Designing a minibinder against oxalate decarboxylase

Our target was a bacterial oxalate decarboxylase.

Target sequence: MATTVAAALVTMPPGAVREMHWHPNADEWQYYISGQARMTVFDTGPNARTTDFSAGDIGYVPRNLGHYVENVGDTDVQFVGVFRAPRYEEVSLSNWLAHTPPRLVAQHLNIDEKLIAQWPDTSPGVMPKT

Starting minibinder: DVRVRLIVVDDDDDGGDVRVHASEEVEVSPEMVAVLREFADALDEGDPWFFRRKDLRDLFERLVRVILRQ

Modelled complex:
Amino acid sequence: MATTVAAALVTMPPGAVREMHWHPNADEWQYYISGQARMTVFDTGPNARTTDFSAGDIGYVPRNLGHYVENVGDTDVQFVGVFRAPRYEEVSLSNWLAHTPPRLVAQHLNIDEKLIAQWPDTSPGVMPKT
Amino acid sequence: DVRVRLIVVDDDDDGGDVRVHASEEVEVSPEMVAVLREFADALDEGDPWFFRRKDLRDLFERLVRVILRQ
């Protein structure tokens, strides 16, 4: 019998954020290995749930719900996620914006399109020009 | 920066070799494959009591031990 499962090991240095994203094909079950993490899961309507996690805690993200993880401590956060799926899939904020016409991104964000035009064509959601 | 390392276990229904797809140079041990298969079976059962029992925590602790030793 074919058995498919995906796992992801995430390492986040202090101050880092695992970008807003969702998994369209599976629930995510998480186990926090080290560090102090804060995750917000967005649900329907104006609902969001924020919970803090440390070593030994289990997190859960239902399929299709947007979420992000923040390292709120002074050491690395590590966690592993497991997905009952044939492959790891995600839709991320930066990738979504990078594949949306700049005019429409500007319209959705209520900003000047010229600000978006400065973004690298191949760098989703990041404005690294300094 | 954030690092994400991916491990995917895909089994051949025709009795062939187990295929593992990893995003980095990760050596996947037989123990890791076995733990991931146990996860797949547990998640397929859909038992609410399993998701709230220490068996899930035990599976995760085994998985973490294997992943971090590599």
């Amino acid at each position: 019998m074919a058995t498919t499962v995906a796992a992801a090991l995430v390492t986040m240095p202090p101050g880092a954020v695992r970008e807003m994203h969702w998994h369209p094909n599976a629930d995510e079950w998480q186990y926090y290995i080290s560090g102090q993490a804060r995750m917000t899961v967005f649900d329907t309507g104006p609902n969001a749930r924020t919970t803090d996690f440390s070593a030994g805690d289990i997190g859960y993200v239902p399929r299709n719900l947007g979420h992000y993880v923040e390292n709120v401590g002074d050491t690395d956060v590590q966690f592993v996620g497991v997905f009952r799926a044939p492959r790891y899939e995600e839709v991320s904020l930066s990738n979504w914006l990078a594949h949306t016409p700049p005019r429409l991104v500007a319209q959705h964000l209520n900003i000047d399109e010229k600000l978006i035009a400065q973004w690298p064509d191949t760098s989703p959601g990041v404005m690294p020009k300094t | 920066d954030v690092r994400v390392r991916l491990i995917v276990v895909d089994d051949d229904d025709d009795g062939g070799d187990v295929r593992v797809h990893a995003s980095e140079e990760v050596e996947v041990s037989p123990e890791m494959v076995a733990v991931l298969r146990e996860f797949a079976d547990a998640l397929d059962e859909g038992d609410p009591w399993f998701f709230r029992r220490k068996d899930l925590r035990d599976l995760f602790e085994r998985l973490v031990r294997v992943i971090l030793r590599q």

The structures and outcomes that follow were all predicted by computer and judged at the binding interface, and none was measured.

The first candidate swapped the binder's valine 4 to isoleucine, leucine 6 to alanine and phenylalanine 51 to glutamate. Were the binder to take these on, the predicted result would be about the same binding, so the starting design remained the incumbent. On the binder's strand, Ile4 kept valine's partners, target Val10 and Arg18. The shorter Ala6 held target Tyr88 but let go of Ala8. Position 51, in the binder's second helix, had no lasting contact either way.

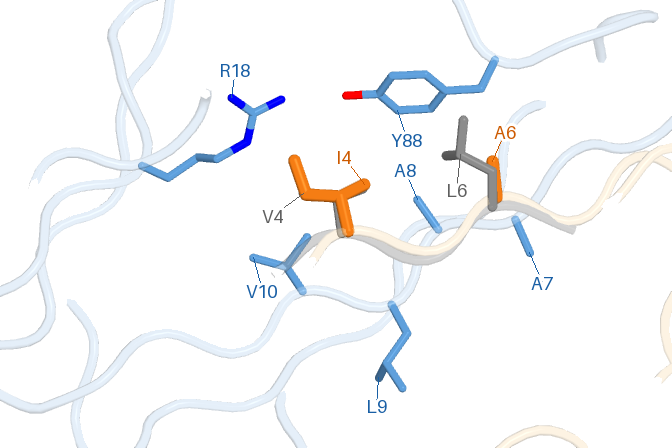
Valine 4 to isoleucine and leucine 6 to alanine, with old side chains gray, new ones orange, and target residues including Ala8, Val10, Arg18 and Tyr88 blue. Each close-up shows one of several predicted models, with close polar atoms joined by dashes; the description keeps to bonds found in a majority of the models.

Next came valine 4 to isoleucine, aspartate 11 to isoleucine and aspartate 13 to proline. From what the model said, they likely enhanced binding, and this candidate became the incumbent. Ile4 now also reached target Val126. Ile11 kept the backbone hydrogen bond to target Thr3, while Pro13, in a loop, gave up a hydrogen bond to target Ala2. Extra nonpolar surface and the removal of charges may have helped, but no swap could be credited alone.

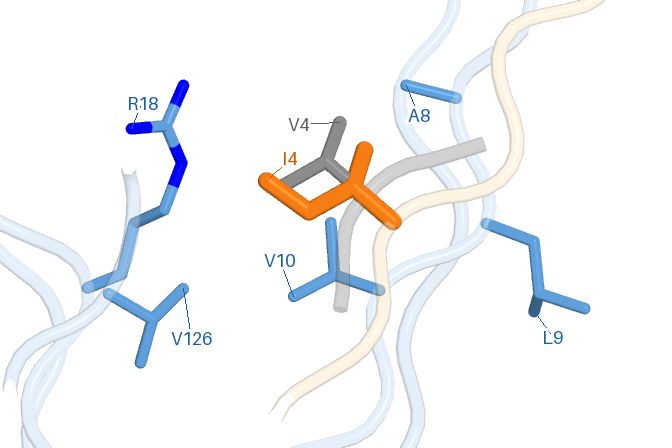
Valine 4 to isoleucine, with target Val10, Arg18 and Val126.

We then had aspartate 10 to proline, arginine 57 to tyrosine and leucine 68 to glycine. If tested, this candidate was expected to come out far behind the incumbent. The model could not place it reliably. The binder's Asp10 had hydrogen-bonded to target Thr4, and its Arg57 to the backbone of target Gly56. Proline fits strands poorly and glycine loosens helices, so the fold itself may have suffered.

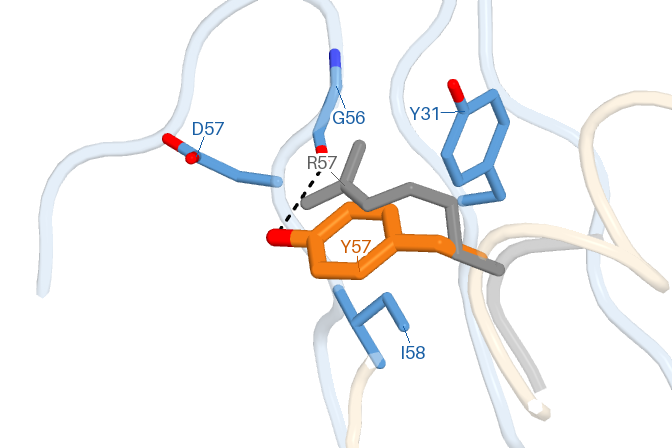
Arginine 57 to tyrosine, with target Tyr31, Gly56 and Ile58.

With proline 13 to glutamate and phenylalanine 60 to leucine, my guess from the modelling was weaker binding. Phe60, in the binder's third helix, had covered target Trp29, Gln30, Tyr31, Val80 and Val82. Leucine met only Tyr31 and Ile58 there, although other binder residues picked up Trp29 and Val80. With Glu13 only grazing the target, as proline had, the lost ring seemed the likelier cause.

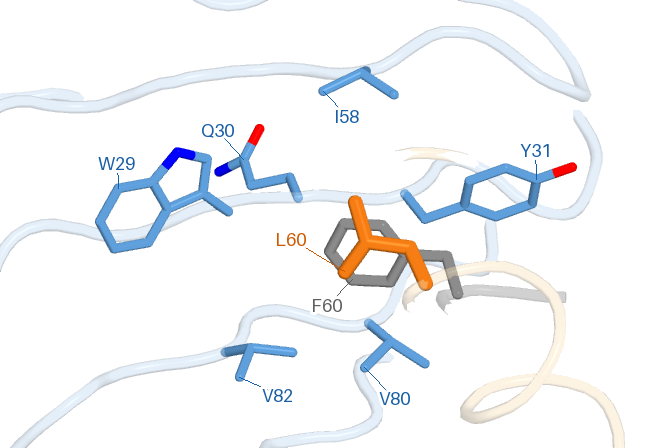
Phenylalanine 60 to leucine, with target Trp29, Tyr31, Ile58, Val80 and Val82.

Another candidate combined aspartate 1 to glutamine, isoleucine 4 to methionine, leucine 43 to asparagine and leucine 63 to glycine. Our model estimated that these sharply diminished binding, and it offered no trustworthy complex. Leu43, in the binder's first helix, had rested against target Trp29 and Arg84, while its Leu63 only brushed the target. Losing both leucines may have undermined the packing of the helices.

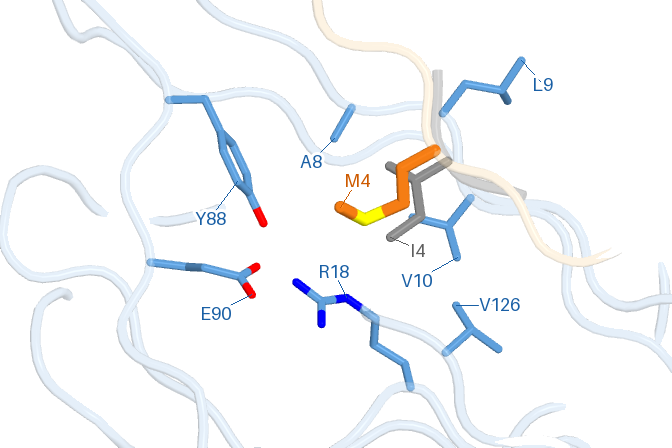
Isoleucine 4 to methionine, with target Val10, Arg18 and Val126.

For leucine 43 to phenylalanine, aspartate 44 to glutamate, phenylalanine 50 to tryptophan and phenylalanine 60 to tyrosine, the predicted affinity trailed the incumbent's by a wide margin. No dependable arrangement emerged. Every swap enlarged a side chain, including the binder's Asp44, which had formed a salt bridge with target Arg84. Crowding was plausible, as was a cost for putting tyrosine's hydroxyl on a largely nonpolar patch.

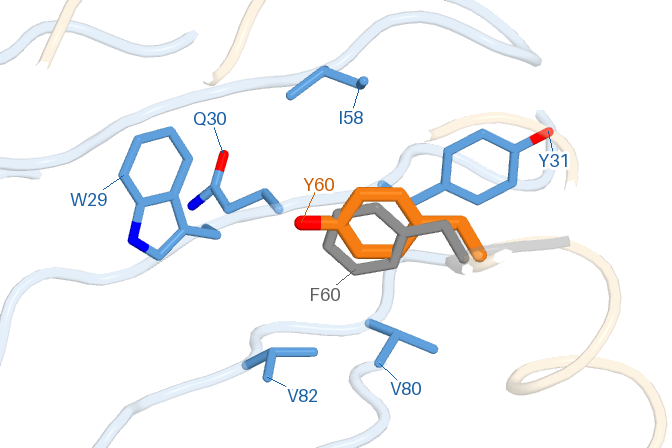
Phenylalanine 60 to tyrosine, with target Trp29, Tyr31, Val80 and Val82.

Were the binder to take on leucine 56 to phenylalanine, phenylalanine 60 to tyrosine and leucine 63 to valine, the predicted result would be a large loss of binding. Its position on the target became uncertain. The binder's Leu56 had lain against target Trp29 and Ile58, a helical turn from Phe60, so enlarging both may have overfilled that space. Tyr60 was again a suspect, though never tried alone.

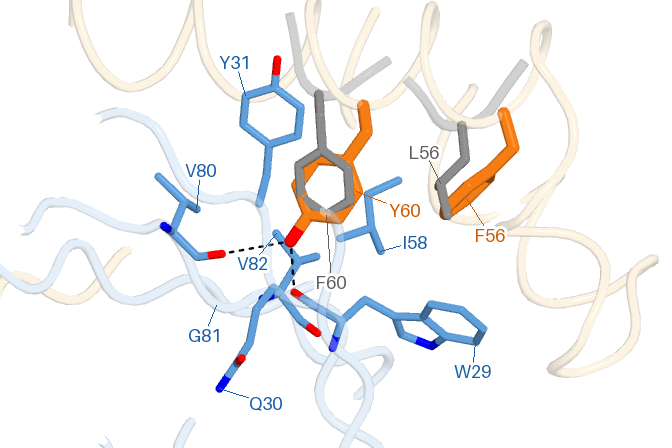
Leucine 56 to phenylalanine and phenylalanine 60 to tyrosine, with target Trp29, Tyr31 and Ile58.

Then came aspartate 10 to leucine, leucine 36 to serine, leucine 43 to phenylalanine and leucine 63 to valine. By the model's account, they likely diminished binding greatly, and there was no credible complex to inspect. Leucine could not make Asp10's side-chain hydrogen bond to target Thr4, and serine put a small polar group where Leu36 had met target Val5. Either might have contributed, as might the bulkier Phe43.

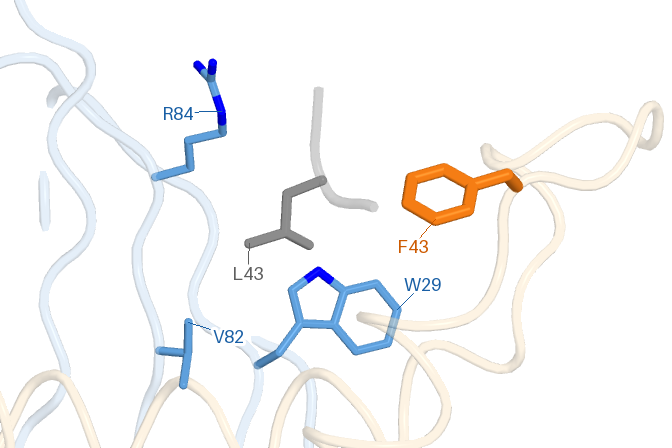
Leucine 43 to phenylalanine, overlaid on the incumbent's position, with target Trp29, Val82 and Arg84.

If valine 2 to histidine, arginine 5 to valine, alanine 40 to leucine and arginine 57 to asparagine were tested, the prediction put them behind the incumbent. His2 lost target Pro13. Val5 kept its backbone bond to target Leu9 but lacked arginine's packing against it. Leu40 gained target Thr3 and Val5, and Asn57 still bonded to target Gly56, but the binder's Leu56 left target Trp29. The losses apparently outweighed the gains.

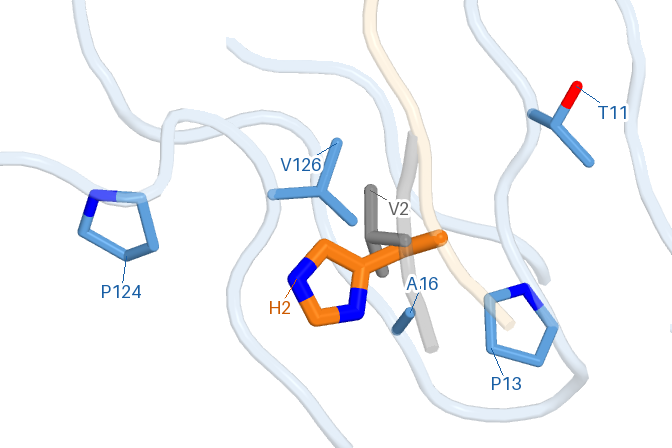
Valine 2 to histidine, with target Pro13 and Val126.

The next candidate carried arginine 3 to threonine, valine 9 to leucine, tryptophan 49 to histidine and arginine 52 to methionine. My guess from the predictions was stronger binding, and it took over as the incumbent. Leu9 kept the backbone bond to target Val5 and added side-chain packing there, a natural nonpolar match, as the binder's Leu36 drew away. Thr3 preserved the backbone bond to target Thr11. Positions 49 and 52 made no lasting contact, though nearby Pro48 gained target Trp29. Leu9 offered the most direct explanation, without being isolated.

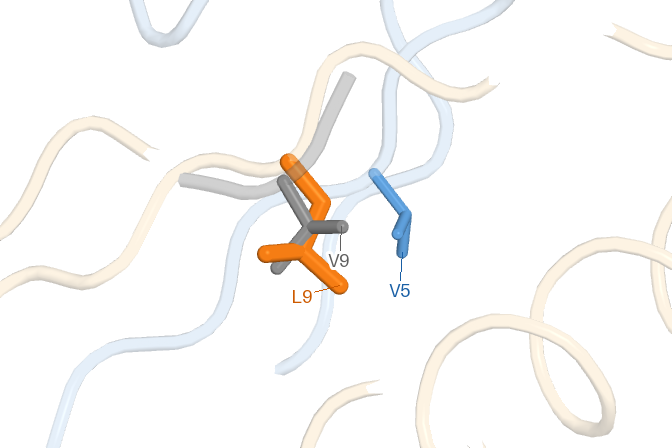
Valine 9 to leucine, with target Val5.

For proline 13 to phenylalanine, leucine 36 to glutamate, leucine 43 to arginine and glutamate 61 to glutamine, our model estimated much diminished binding. It could not settle on a placement. Charges replaced leucines in the binder's first helix, and Arg43 would have faced target Arg84, so repulsion and poor packing were both plausible.

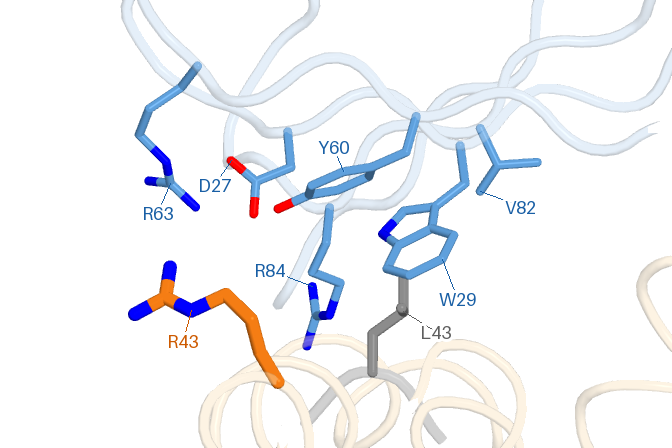
Leucine 43 to arginine, overlaid on the incumbent's position, with target Trp29, Val82 and Arg84.

With isoleucine 4 to leucine, phenylalanine 39 to methionine and valine 64 to aspartate, the computed affinity fell far short of the incumbent's. Leu4 merely skimmed target Val10 and Arg18, where isoleucine had packed. Met39 kept target Val82. Asp64 still met target Tyr31 and Ile33, but pressed a charge against them, which probably cost it water without supplying an opposite charge.

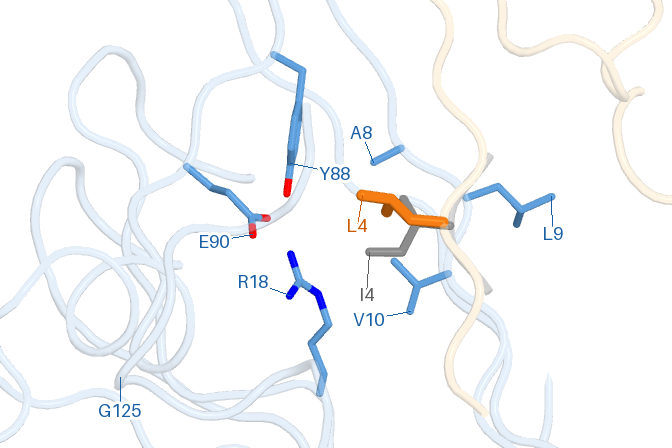
Isoleucine 4 to leucine, with target Val10, Arg18 and Tyr88.

Were the binder given isoleucine 4 to tyrosine and leucine 9 to phenylalanine, the expected result would be a loss of binding. The binder shifted. Tyr4 left target Val10 and Arg18 for Val126, and Phe9 paired with target Ala7 instead of Val5. The backbone bonds to target Thr3 and Thr11 vanished, suggesting that the rings did not fit the original strand alignment.

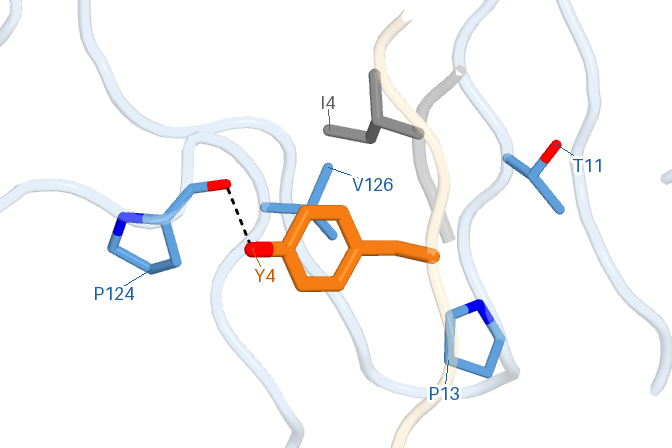
Isoleucine 4 to tyrosine, with the incumbent overlaid on the candidate's position, near target Pro13 and Val126.

After that came leucine 9 to tyrosine, proline 13 to tryptophan and alanine 40 to phenylalanine. From what the model said, they likely weakened binding severely. The binder sat differently altogether: Tyr9 bonded to the backbone of target Ala7, Leu9 and Tyr88, and Trp13 moved from the start of the target chain to its Pro13, Val126 and Pro128. Again, a ring at binder position 9 accompanied a displaced strand, and new contacts did not compensate.

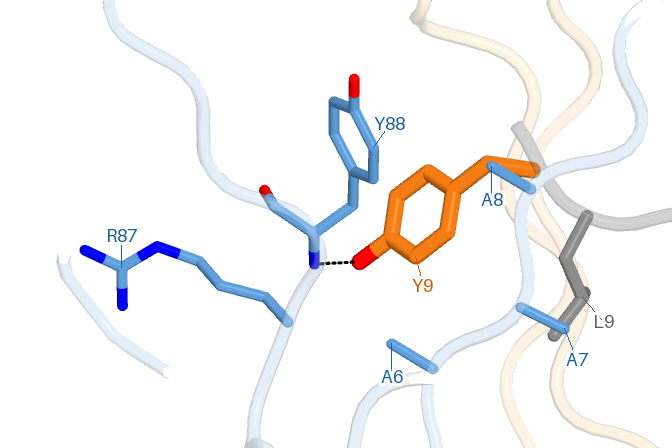
Leucine 9 to tyrosine, with the incumbent overlaid on the candidate's position, near target Ala7, Arg87 and Tyr88.

If valine 2 to isoleucine and aspartate 44 to glycine were tested, they were predicted to finish behind the incumbent. Ile2, in the binder's opening loop, traded target Met12 for Pro13, Val126 and Met127. Gly44 gave up the salt bridge to target Arg84. Losing that charge pair, and putting flexible glycine in a helix, seemed the likelier explanation.

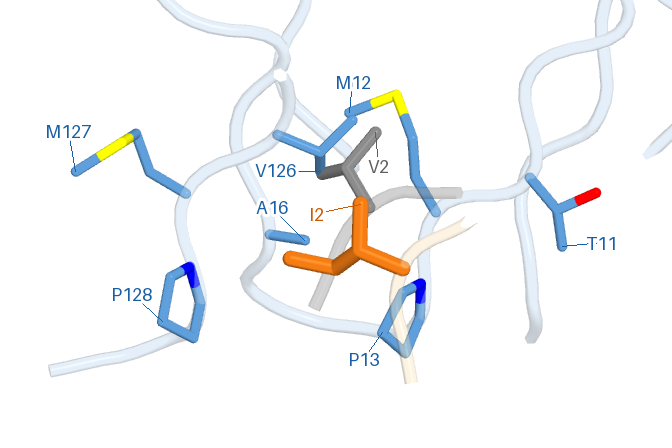
Valine 2 to isoleucine, with target Met12, Pro13, Val126 and Met127.

For arginine 5 to glutamate, phenylalanine 39 to tyrosine, leucine 43 to arginine and leucine 63 to tyrosine, my guess from the computation was much weaker binding. The predicted complex was too uncertain to read. The binder's Arg5 had lain along target Leu9, and its Phe39 and Leu63 at target Val82. More polar groups by that valine, plus Arg43 near target Arg84, may have been poorly tolerated.

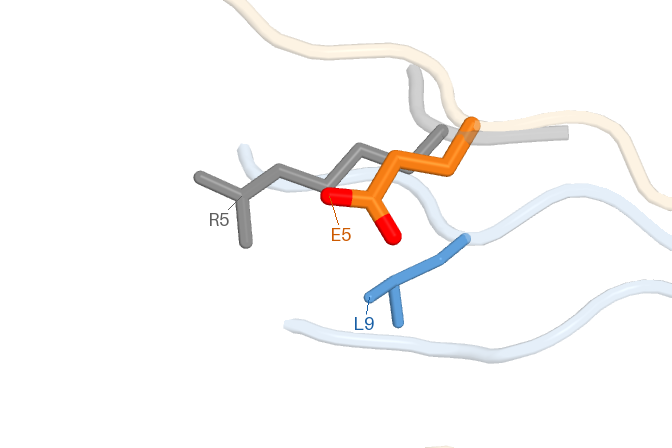
Arginine 5 to glutamate, with target Leu9.

Then we had leucine 9 to valine, proline 13 to tyrosine and phenylalanine 60 to valine. Our model estimated that these cut binding steeply, and it found no convincing placement. Valine had already worked at binder position 9 in earlier incumbents. I therefore suspected Val60, too small to span the patch from target Trp29 to Val82, though Tyr13 could not be excluded.

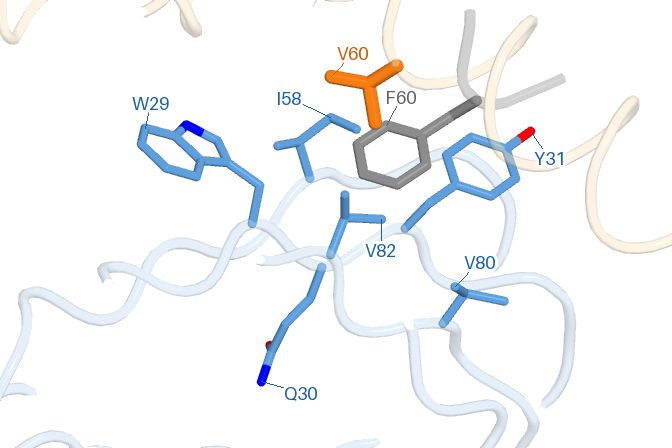
Phenylalanine 60 to valine, with target Trp29, Tyr31, Val80 and Val82.

With leucine 6 to threonine, alanine 40 to arginine and leucine 63 to alanine, the predicted affinity lagged far behind the incumbent's. Thr6 retained target Ala8 and Tyr88. Arg40 gained a hydrogen bond to target Thr3 but brought positive charge to target Arg84, which the binder's Leu43 left. Ala63 lost its light touch on target Val80 and Val82. The contacts hardly explained so large a drop, and poorer packing within the binder may have contributed.

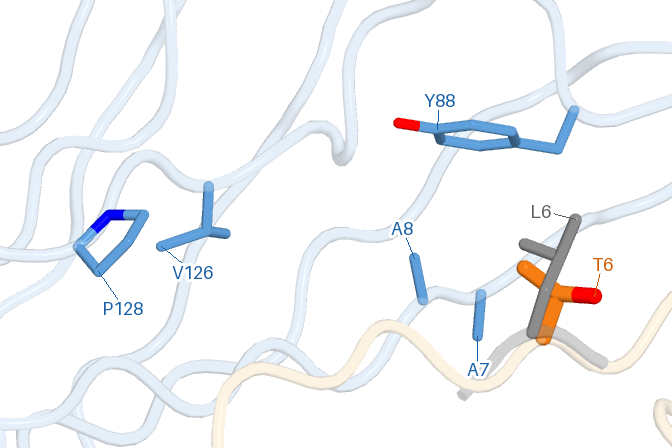
Leucine 6 to threonine, with target Ala8 and Tyr88.

Were the binder to take on valine 2 to isoleucine and isoleucine 67 to leucine, the predicted result would be improved binding, and this candidate became the incumbent. Ile2 kept target Met12 and added Ala16, Val17 and Arg18. Leu67, in the third helix, kept target Leu9 and added Val80, while the binder's Phe51 took over from Pro48 at target Trp29. Broader nonpolar packing probably helped. Ile2 had sat differently and lost when paired with Gly44, so its value seemed to depend on context.

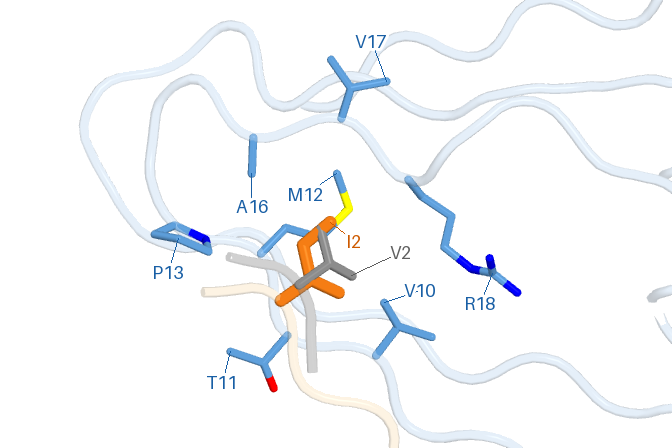
Valine 2 to isoleucine, with target Met12, Ala16, Val17 and Arg18.

That candidate was the best overall, with a confidently modelled interface and predicted binding far better than at the start. It carried forward Ile2, Thr3, Ile4, Leu9, Ile11, Pro13, His49, Met52 and Leu67.

Final minibinder: DITIRLIVLDIDPDGGDVRVHASEEVEVSPEMVAVLREFADALDEGDPHFFMRKDLRDLFERLVRVLLRQ

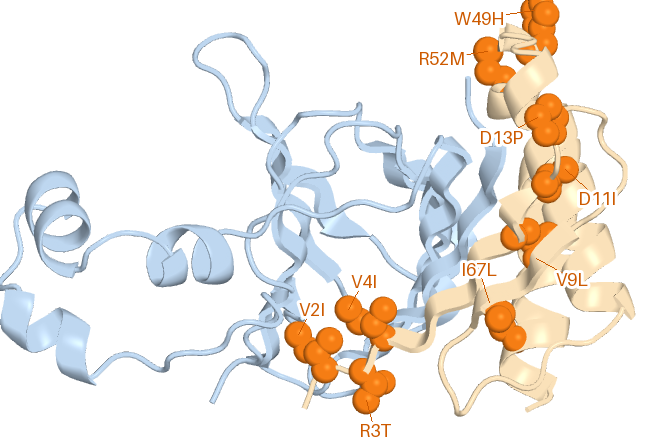
The final complex, with the target pale blue, the binder pale orange and side chains that differ from the start as orange spheres.

So what did this target want? The predictions favored a binder strand whose positions 3, 5, 7, 9 and 11 paired through the backbone with target Thr11, Leu9, Ala7, Val5 and Thr3. Along it they favored medium aliphatic side chains: isoleucine at 4 against target Val10 and Arg18, leucine at 9 against target Val5, and, in the adjoining loop, isoleucine at 2 against target Met12.

On the helices, they favored phenylalanine at 60 over the target's patch of Trp29, Tyr31, Val80 and Val82, supported by nonpolar Phe39, Leu56, Leu63, Val64 and Leu67. Around target Arg84, they favored a small alanine at 40, leucine at 43 and a salt-bridging aspartate at 44.

Since swaps always came in groups, the warnings were inferences. The predictions argued against rings at binder positions 4 and 9, smaller side chains or tyrosine at 60, charge at 64, positive charge near target Arg84, and proline in the strand or glycine in the helices. Every candidate that replaced Leu43 or Leu63 was predicted to bind far worse, so those leucines looked best kept.